# A Helical Minibinder Against a Cytidine Deaminase

A phenylalanine, flanked by two valines on a strand, marks this site on the cytidine deaminase of *Natronorubrum halophilum*. Beside the strand runs a helix that mixes small nonpolar side chains with acidic ones. The binder is an 82-residue miniprotein that meets this surface mainly with its second helix.

Target sequence: MNDLLEAAREVQSAAHVPYSEYPVGAALETADGTVFVGCNIENANYSNSLHAEEVAVAEAVKNGHRDFSRLAVSSDRRDGVTPCGMCRQTLAEFCDDDLVVICDEGDDEEPTEYTLGELLPNTITEEMLE

Starting binder: MSMEELLEEVKAIKDPYERNRRLTAVVQVRIDLRRRLGDELSEEQMQEVLDDAADIAKEVEDEGVDEAVDVAVERAKEKFLQ

The predicted pose of the binder on its target:
């Protein structure tokens, strides 16, 4: 069905989350259909923790990809997880407002899709976040 | 080995950067096989194709994903689609 969402669900089990116990997986698709994955890697020094979406973006950029079409995010701990504000800014560096963000609503629900433009926090206007 | 067993081995890699590189390659092989063959094979046949591809995918670096997928597709066509 949605292969990006399945990938995001699967890779979160590799997350290193001893502090929050909140695994997140991400799958990022390039414009040509290549897929990169990431899962969060927590650090005892919390400022050094890496988010799943950032790991996926870094892997893609390292491999020469700069044009992206879809991102899926998933966590077993919460339905409807979306990228955090810092990850939205990182995604905005490489992705158009039209990037499709697929959010896992759980096994019995259809995923929710947003565009990156809908998810940008205060970088657009405060009113969009009400 | 099965594709599932390969993924378990890769998830157990301790170096998070090597783990992510390997996860990405294996996931991409699986996605590409399902996209190219998913409409032509039953789920049982697809699982057999994935498991046959696991030994190839175990040794694949990023540069070798497309060739590994091509080989697995040709094997699947010969086995199931003649």
């Amino acid at each position: 069905m949605n292969d990006l969402l399945e990938a995001a669900r699967e890779v979160q089990s590799a997350a290193h989350v001893p502090y929050s116990e909140y695994p997140v997986g991400a799958a990022l698709e390039t414009a040509d259909g290549t897929v990169f994955v990431g899962c969060n890697i927590e650090n005892a020094n919390y400022s050094n923790s890496l988010h799943a979406e950032e790991v996926a973006v870094a892997e893609a950029v390292k491999n020469g990809h700069r044009d992206f079409s879809r991102l899926a995010v998933s966590s077993d701990r919460r339905d409807g997880v979306t990228p955090c504000g810092m990850c939205r800014q990182t995604l905005a560096e490489f992705c158009d407002d039209d990037l499709v963000v697929i959010c896992d609503e759980g096994d019995d629900e259809e995923p929710t899709e947003y565009t990156l433009g809908e998810l940008l926090p205060n970088t657009i206007t405060e009113e969009m976040l009400e | 080995m099965s594709m599932e067993e390969l993924l378990e081995e890769v998830k157990a890699i301790k170096d998070p950067y090597e783990r992510n590189r390997r996860l990405t390659a294996v996931v991409q092989v699986r996605i590409d096989l399902r996209r190219r063959l998913g409409d032509e094979l039953s789920e049982e046949q697809m699982q057999e194709v994935l498991d046959d591809a696991a030994d190839i995918a175990k040794e694949v670096e990023d540069e070798g994903v497309d060739e590994a997928v091509d080989v697995a597709v040709e094997r699947a066509k010969e086995k199931f689609l003649q």

All structures and binding changes described here are computed predictions, not measurements. Each variant is built on and compared with the parent sequence, the best design up to that point. Substitutions are always in the binder.

## 1. Position 19

The first substitution is R to M at position 19. The arginine, on the second helix, rests against target A14 and hydrogen-bonds to its backbone.

The change is predicted to weaken binding, and the parent stays. Methionine still touches A14 but cannot donate a hydrogen bond, a likely cause of the decline. Binder T24 also loses its bond to the backbone of target V37.

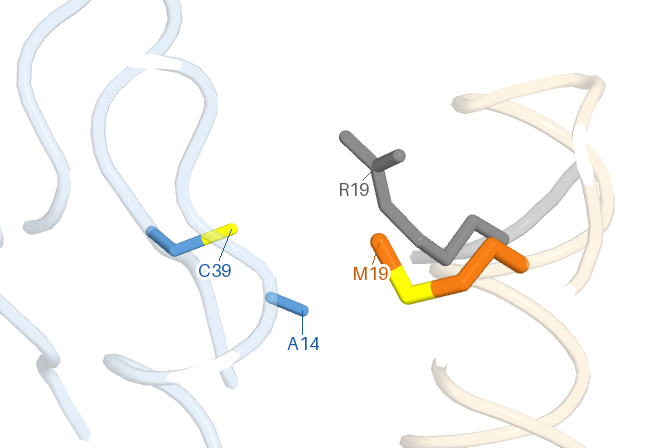
R to M at position 19 near target A14 and C39, with the old side chain gray, the new one orange and target residues blue. The close-ups each come from a single predicted structure, whose polar contacts are dashed; the text follows the consensus of the predictions, so the two can differ.

## 2. Positions 21, 35 and 62

This variant combines R to H at position 21, R to G at position 35 and D to E at position 62. Binder R21 grazes target E59, and binder D62, on the fourth helix, lies near that same acid. Binder R35 forms salt bridges with target D3 and E29 and bonds to the backbone of G33.

Predicted binding moves sharply downward, and the variant is dropped. No reliable pose emerges. Losing the arginine's polar network is a plausible cause, though the substitutions cannot be separated.

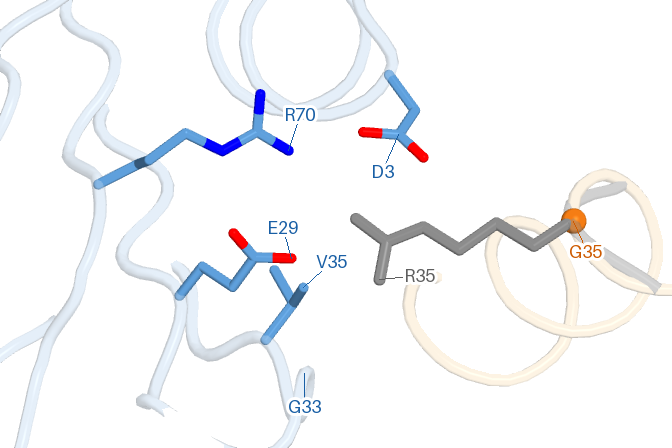
R to G at position 35, with the variant laid onto the earlier pose, near target D3, E29, G33, V35 and R70.

## 3. Positions 35 and 62

Here the substitutions are R to S at position 35, which bridges target D3 and E29, and D to N at position 62, near target E59.

The variant falls far short of the parent in prediction and is set aside. Again its placement is uncertain. Removing a like charge near E59 ought to be harmless, so suspicion falls on the serine, which is short and uncharged.

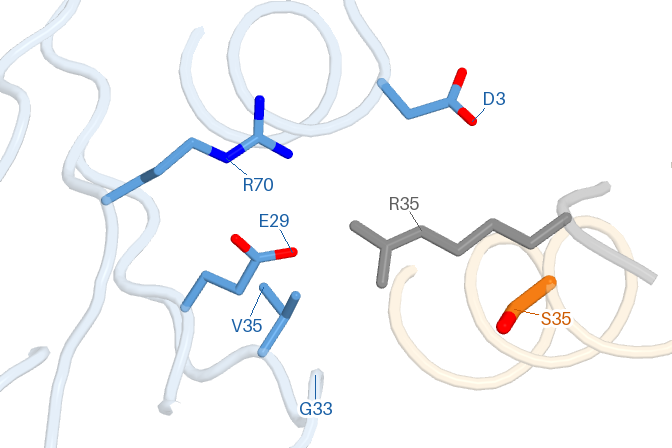
R to S at position 35 near target D3, E29, G33, V35 and R70.

## 4. Position 32

The substitution is D to N at position 32, on the second helix, where the aspartate makes no lasting target contact.

The result is a predicted improvement, and this variant becomes the parent. The asparagine lies against target V35 and hydrogen-bonds to its backbone. An amide can donate a bond where a carboxylate of similar size cannot, and shedding a negative charge probably also suits this acidic surface.

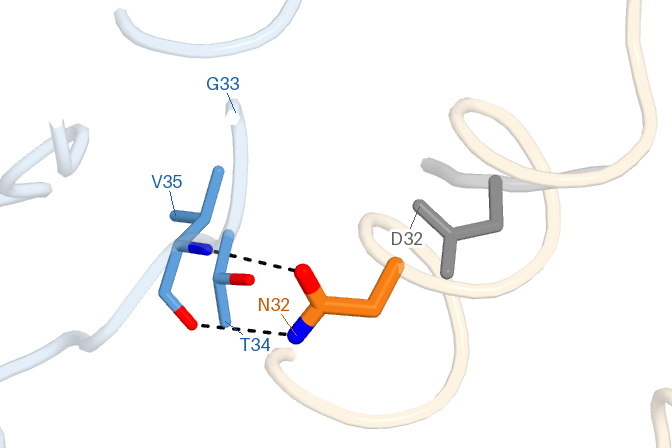
D to N at position 32 beside target G33, T34 and V35.

## 5. Positions 20 and 28

This variant makes N to K at position 20 and Q to R at position 28. In the current parent, N20 only brushes target A14, C39 and I41, while Q28 touches target F36 and bonds to the backbone of V37.

It is predicted to be about as good a binder as the parent, which is retained. The lysine reaches target C39 and I41, and the arginine lies over F36 and V37 without the backbone bond. Added packing may offset the lost bond.

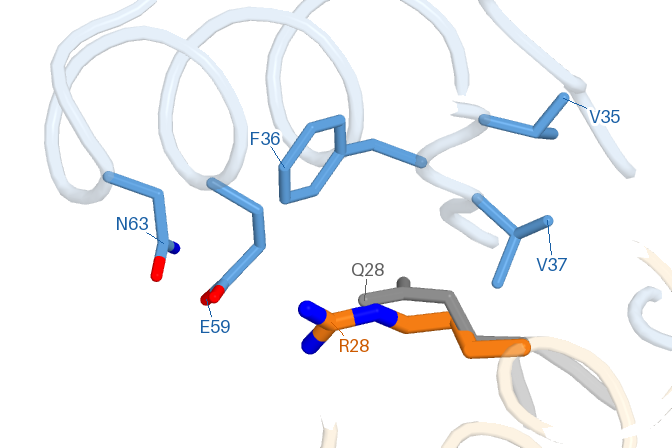
Q to R at position 28 near target V35, F36, V37, E59 and N63.

## 6. Positions 11, 16 and 30

The substitutions are K to R at position 11, P to A at position 16 and R to V at position 30. Binder K11, on the first helix, and R30 both form salt bridges with target E10, while P16 touches target H16.

As modeled, the combination appears to leave binding essentially unaffected, and it is not adopted. Alanine keeps the H16 contact, but both bridges disappear. They may contribute little, or new contacts may compensate, such as binder V27 against target V11.

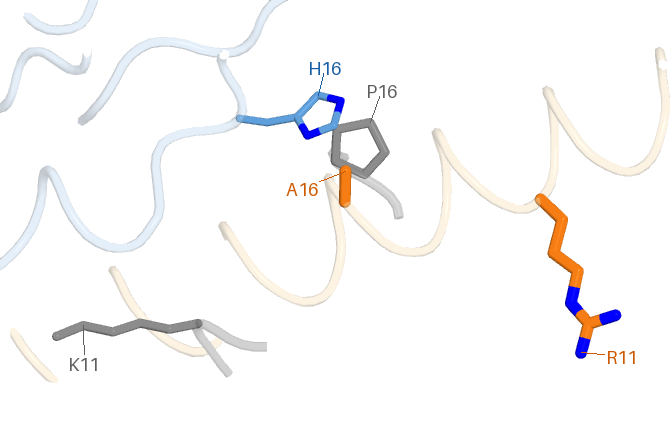
K to R at position 11 and P to A at position 16, with the old binder laid onto the new pose, near target H16.

## 7. Positions 24 and 66

This variant pairs T to P at position 24 with D to V at position 66. The threonine touches target V11 and V37, and the aspartate, on the fourth helix, skims target F36 and N63.

The pair strengthens predicted binding and is carried forward. Proline sits against target V11 and A14, and valine meets the F36 ring. Each puts a compact nonpolar group on nonpolar surface, so either or both could be responsible.

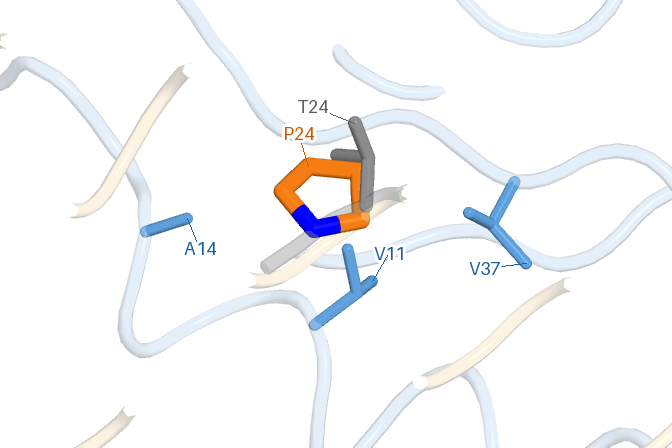
T to P at position 24 near target V11, A14 and V37.

## 8. Positions 11, 27 and 66

The changes are K to L at position 11, V to F at position 27 and V to K at position 66. The old residues touch target E10, A7 and F36, respectively.

The direction of predicted binding is steeply downward, so the parent stands. No dependable pose is found. Phenylalanine may be too large for the space beside A7, and lysine may suit F36 poorly, but neither is tested alone.

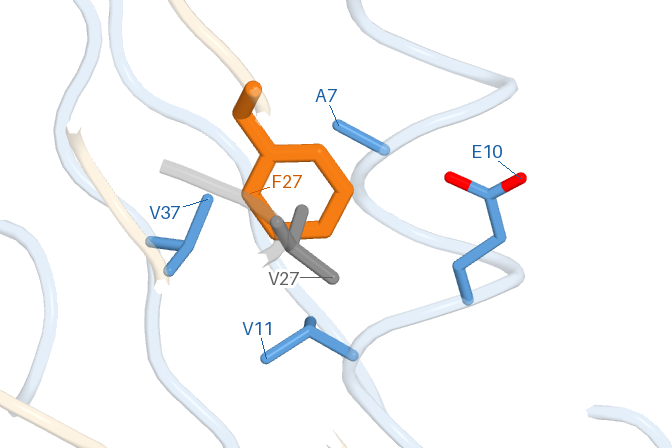
V to F at position 27 near target A7, E10, V11 and V37.

## 9. Positions 17, 20 and 62

This variant carries Y to R at position 17, N to Q at position 20 and D to M at position 62. Binder Y17 touches target H16, N20 bonds to the backbone of target A14, and D62 has no persistent partner.

It is predicted to outperform the parent and replaces it. The longer glutamine rests on target A14 and bonds to the backbone of A15, methionine lies against target E59, and the arginine makes no stable contact. Better reach and one less acid near E59 are plausible contributors, with the credit unresolved.

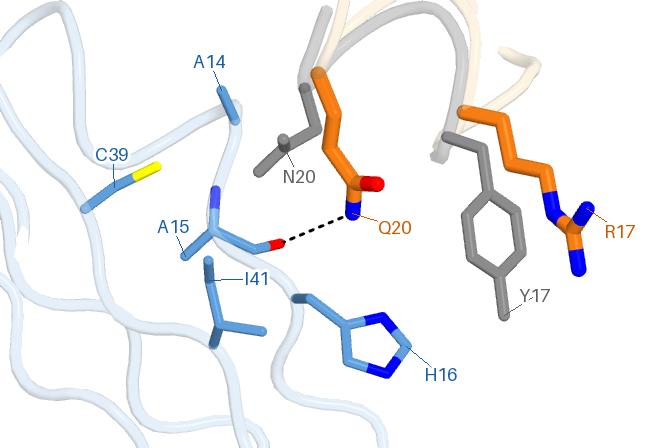
N to Q at position 20 and Y to R at position 17 near target A14, A15, H16, C39 and I41.

## 10. Positions 27, 28 and 32

The substitutions are V to I at position 27, Q to N at position 28 and N to L at position 32. Binder V27 touches target A7 and E10. Q28 spans target V35 to V37, bonding to the V37 backbone, and N32 bonds to that of V35.

The outcome is a large predicted regression, and the variant is discarded. Isoleucine keeps only A7, the shortened amide at 28 retreats to V35, and leucine scarcely reaches target G33. A weaker hold on the strand is the likely explanation.

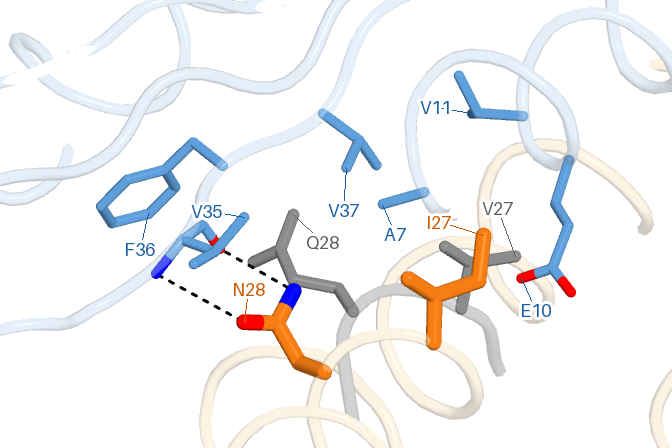
Q to N at position 28 and V to I at position 27 near target A7, E10, V11, V35, F36 and V37.

## 11. Positions 24 and 31

Here P to N at position 24 accompanies I to V at position 31. The proline contacts target V11 and A14, and the isoleucine contacts target D3, L4 and V35.

The variant is predicted to be a much worse binder and is not kept. Asparagine trades A14 for target V37, and the smaller valine loses L4. Either change could loosen the nonpolar fit between the target's helix and strand.

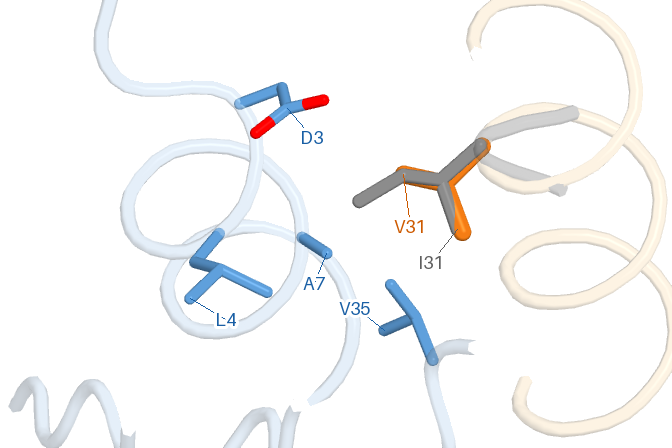
I to V at position 31 near target D3, L4, A7 and V35.

## 12. Positions 23 and 32

This variant makes L to I at position 23, which lies over target S13 and A14, and N to Q at position 32, which touches and bonds to target V35.

In the model, the pair appears to impair binding severely, leaving the parent in place. Isoleucine keeps the same partners, and glutamine preserves the backbone bond while shifting its packing to target T34. Binder R19 loses its bond to the target S13 backbone, but these modest changes do not readily explain so large a drop.

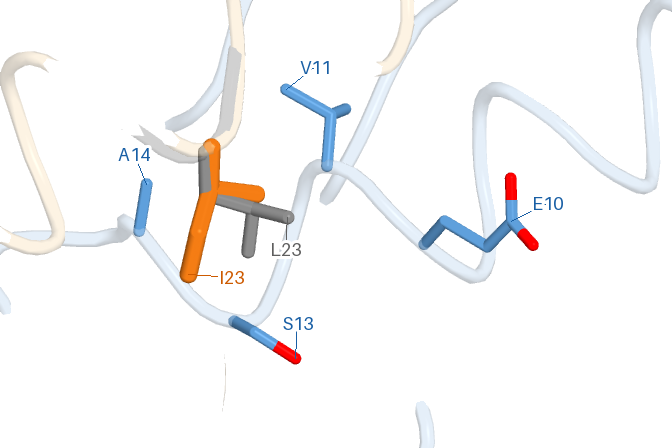
L to I at position 23 near target E10, V11, S13 and A14.

## 13. Positions 19, 32 and 34

The changes are R to G at position 19, N to A at position 32 and R to K at position 34. Binder R19 and N32 bond to the backbones of target S13 and V35, respectively, while R34 grazes target E6.

Together they greatly weaken predicted binding and are not retained. Lysine gains a salt bridge with E6, but both backbone bonds vanish. The exchange suggests that this bridge cannot replace them, although glycine may also destabilize the helix.

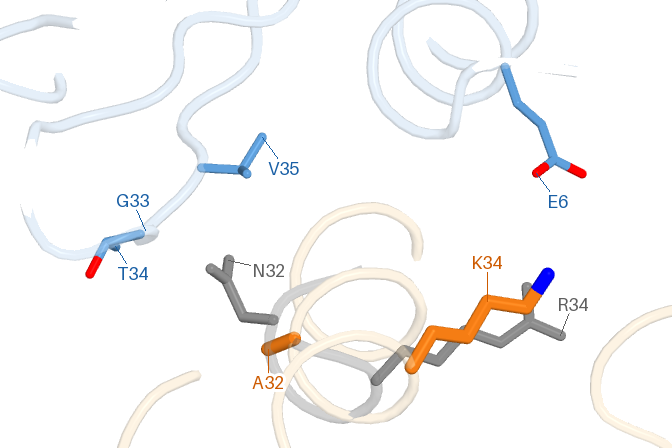
N to A at position 32 and R to K at position 34 near target E6, G33, T34 and V35.

## 14. Position 35

The substitution is R to H at position 35. Besides bridging target D3 and E29, the arginine touches L4 and V35, bonds to the G33 backbone and lies near the like-charged R70.

Predicted binding moves downward, and arginine stays. Histidine keeps the packing and the G33 bond, but ordinary hydrogen bonds replace the salt bridges. Since histidine is mostly neutral, this points to the value of positive charge here, even with target R70 nearby.

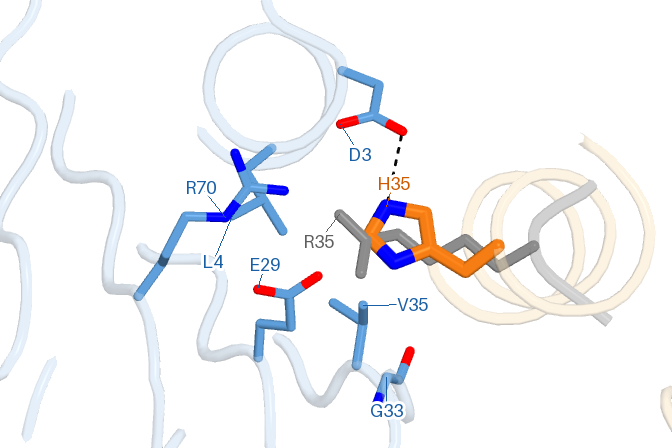
R to H at position 35 among target D3, L4, E29, G33, V35 and R70.

## 15. Positions 23 and 35

This variant combines L to S at position 23, over target S13 and A14, with R to Y at position 35, which bridges target D3 and E29.

It underperforms the parent by a wide predicted margin and is dropped. Serine bonds to target S13 but gives up the leucine's packing. Tyrosine touches target E29 and V35 and bonds to R70, without the salt bridges or the G33 bond. The new hydrogen bonds apparently do not repay these losses.

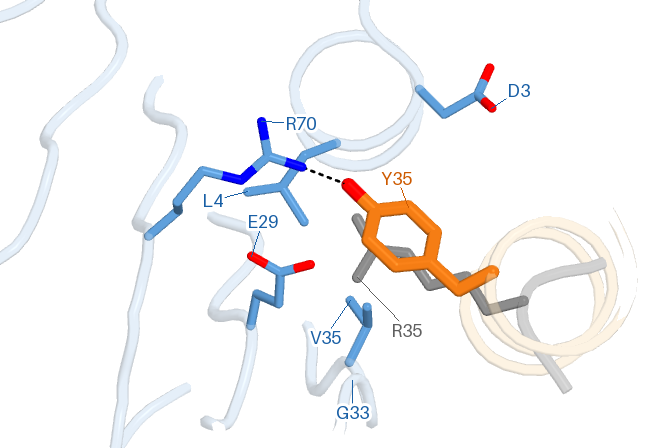
R to Y at position 35 among target D3, L4, E29, G33, V35 and R70.

## 16. Position 24

The substitution is P to R at position 24, where proline sits against target V11 and A14.

The prediction is a marked regression, and proline is retained. Arginine reaches target V11, V37 and C39 and forms a salt bridge with E59, but leaves A14. Binder R19 loses its bond to target S13, and binder R30 its bridge to target E6. The long side chain probably displaces the helix, costing more than its own contacts supply.

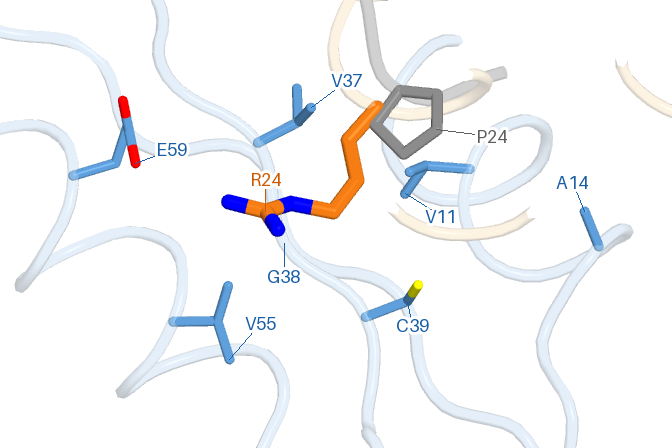
P to R at position 24 near target V11, A14, V37, G38, C39, V55 and E59.

## The resulting design

The best design is variant 9, which also carries the substitutions of variants 4 and 7. It is predicted to bind far better than the starting sequence, with a confidently modeled interface.

Final binder: MSMEELLEEVKAIKDPRERQRRLPAVVQVRINLRRRLGDELSEEQMQEVLDDAADIAKEVEMEGVVEAVDVAVERAKEKFLQ

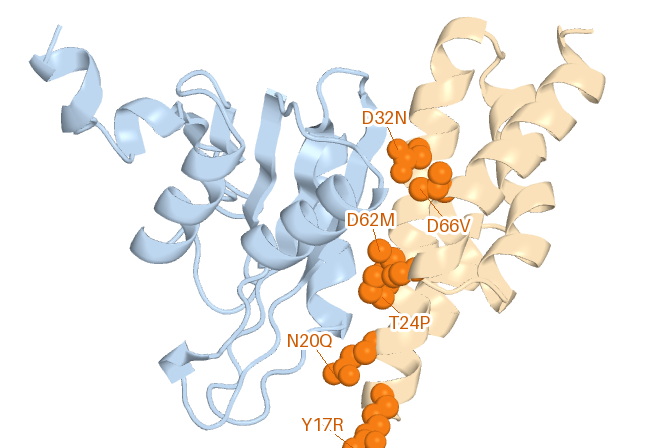
The final complex, with the target pale blue, the binder pale orange and side chains that differ from the start as orange spheres.

## What this target wants

The predictions favor a binder helix anchored by hydrogen bonds to the target's backbone. Asparagine at binder position 32 and glutamine at 28 engage the strand at target V35 and V37, while arginine at 19 and glutamine at 20 engage target S13 and A15. Arginine at binder position 35 is preferred to every replacement tried, probably because it bridges target D3 and E29. The bridges from binder positions 11 and 30 to target E10 appear more dispensable.

Between these anchors, the favored side chains are nonpolar and closely sized: leucine at binder position 23, proline at 24, valine at 27 and isoleucine at 31. On the fourth helix, methionine at 62 and valine at 66 cover target E59 and F36. Most of these preferences rest on combined substitutions and are less certain than those at 32 and 35.

The predictions argue against an acid at binder position 32, loss of charge at 35, loss of the hydrogen-bond donor at 19 and a long charged side chain at 24, even one that gains a salt bridge.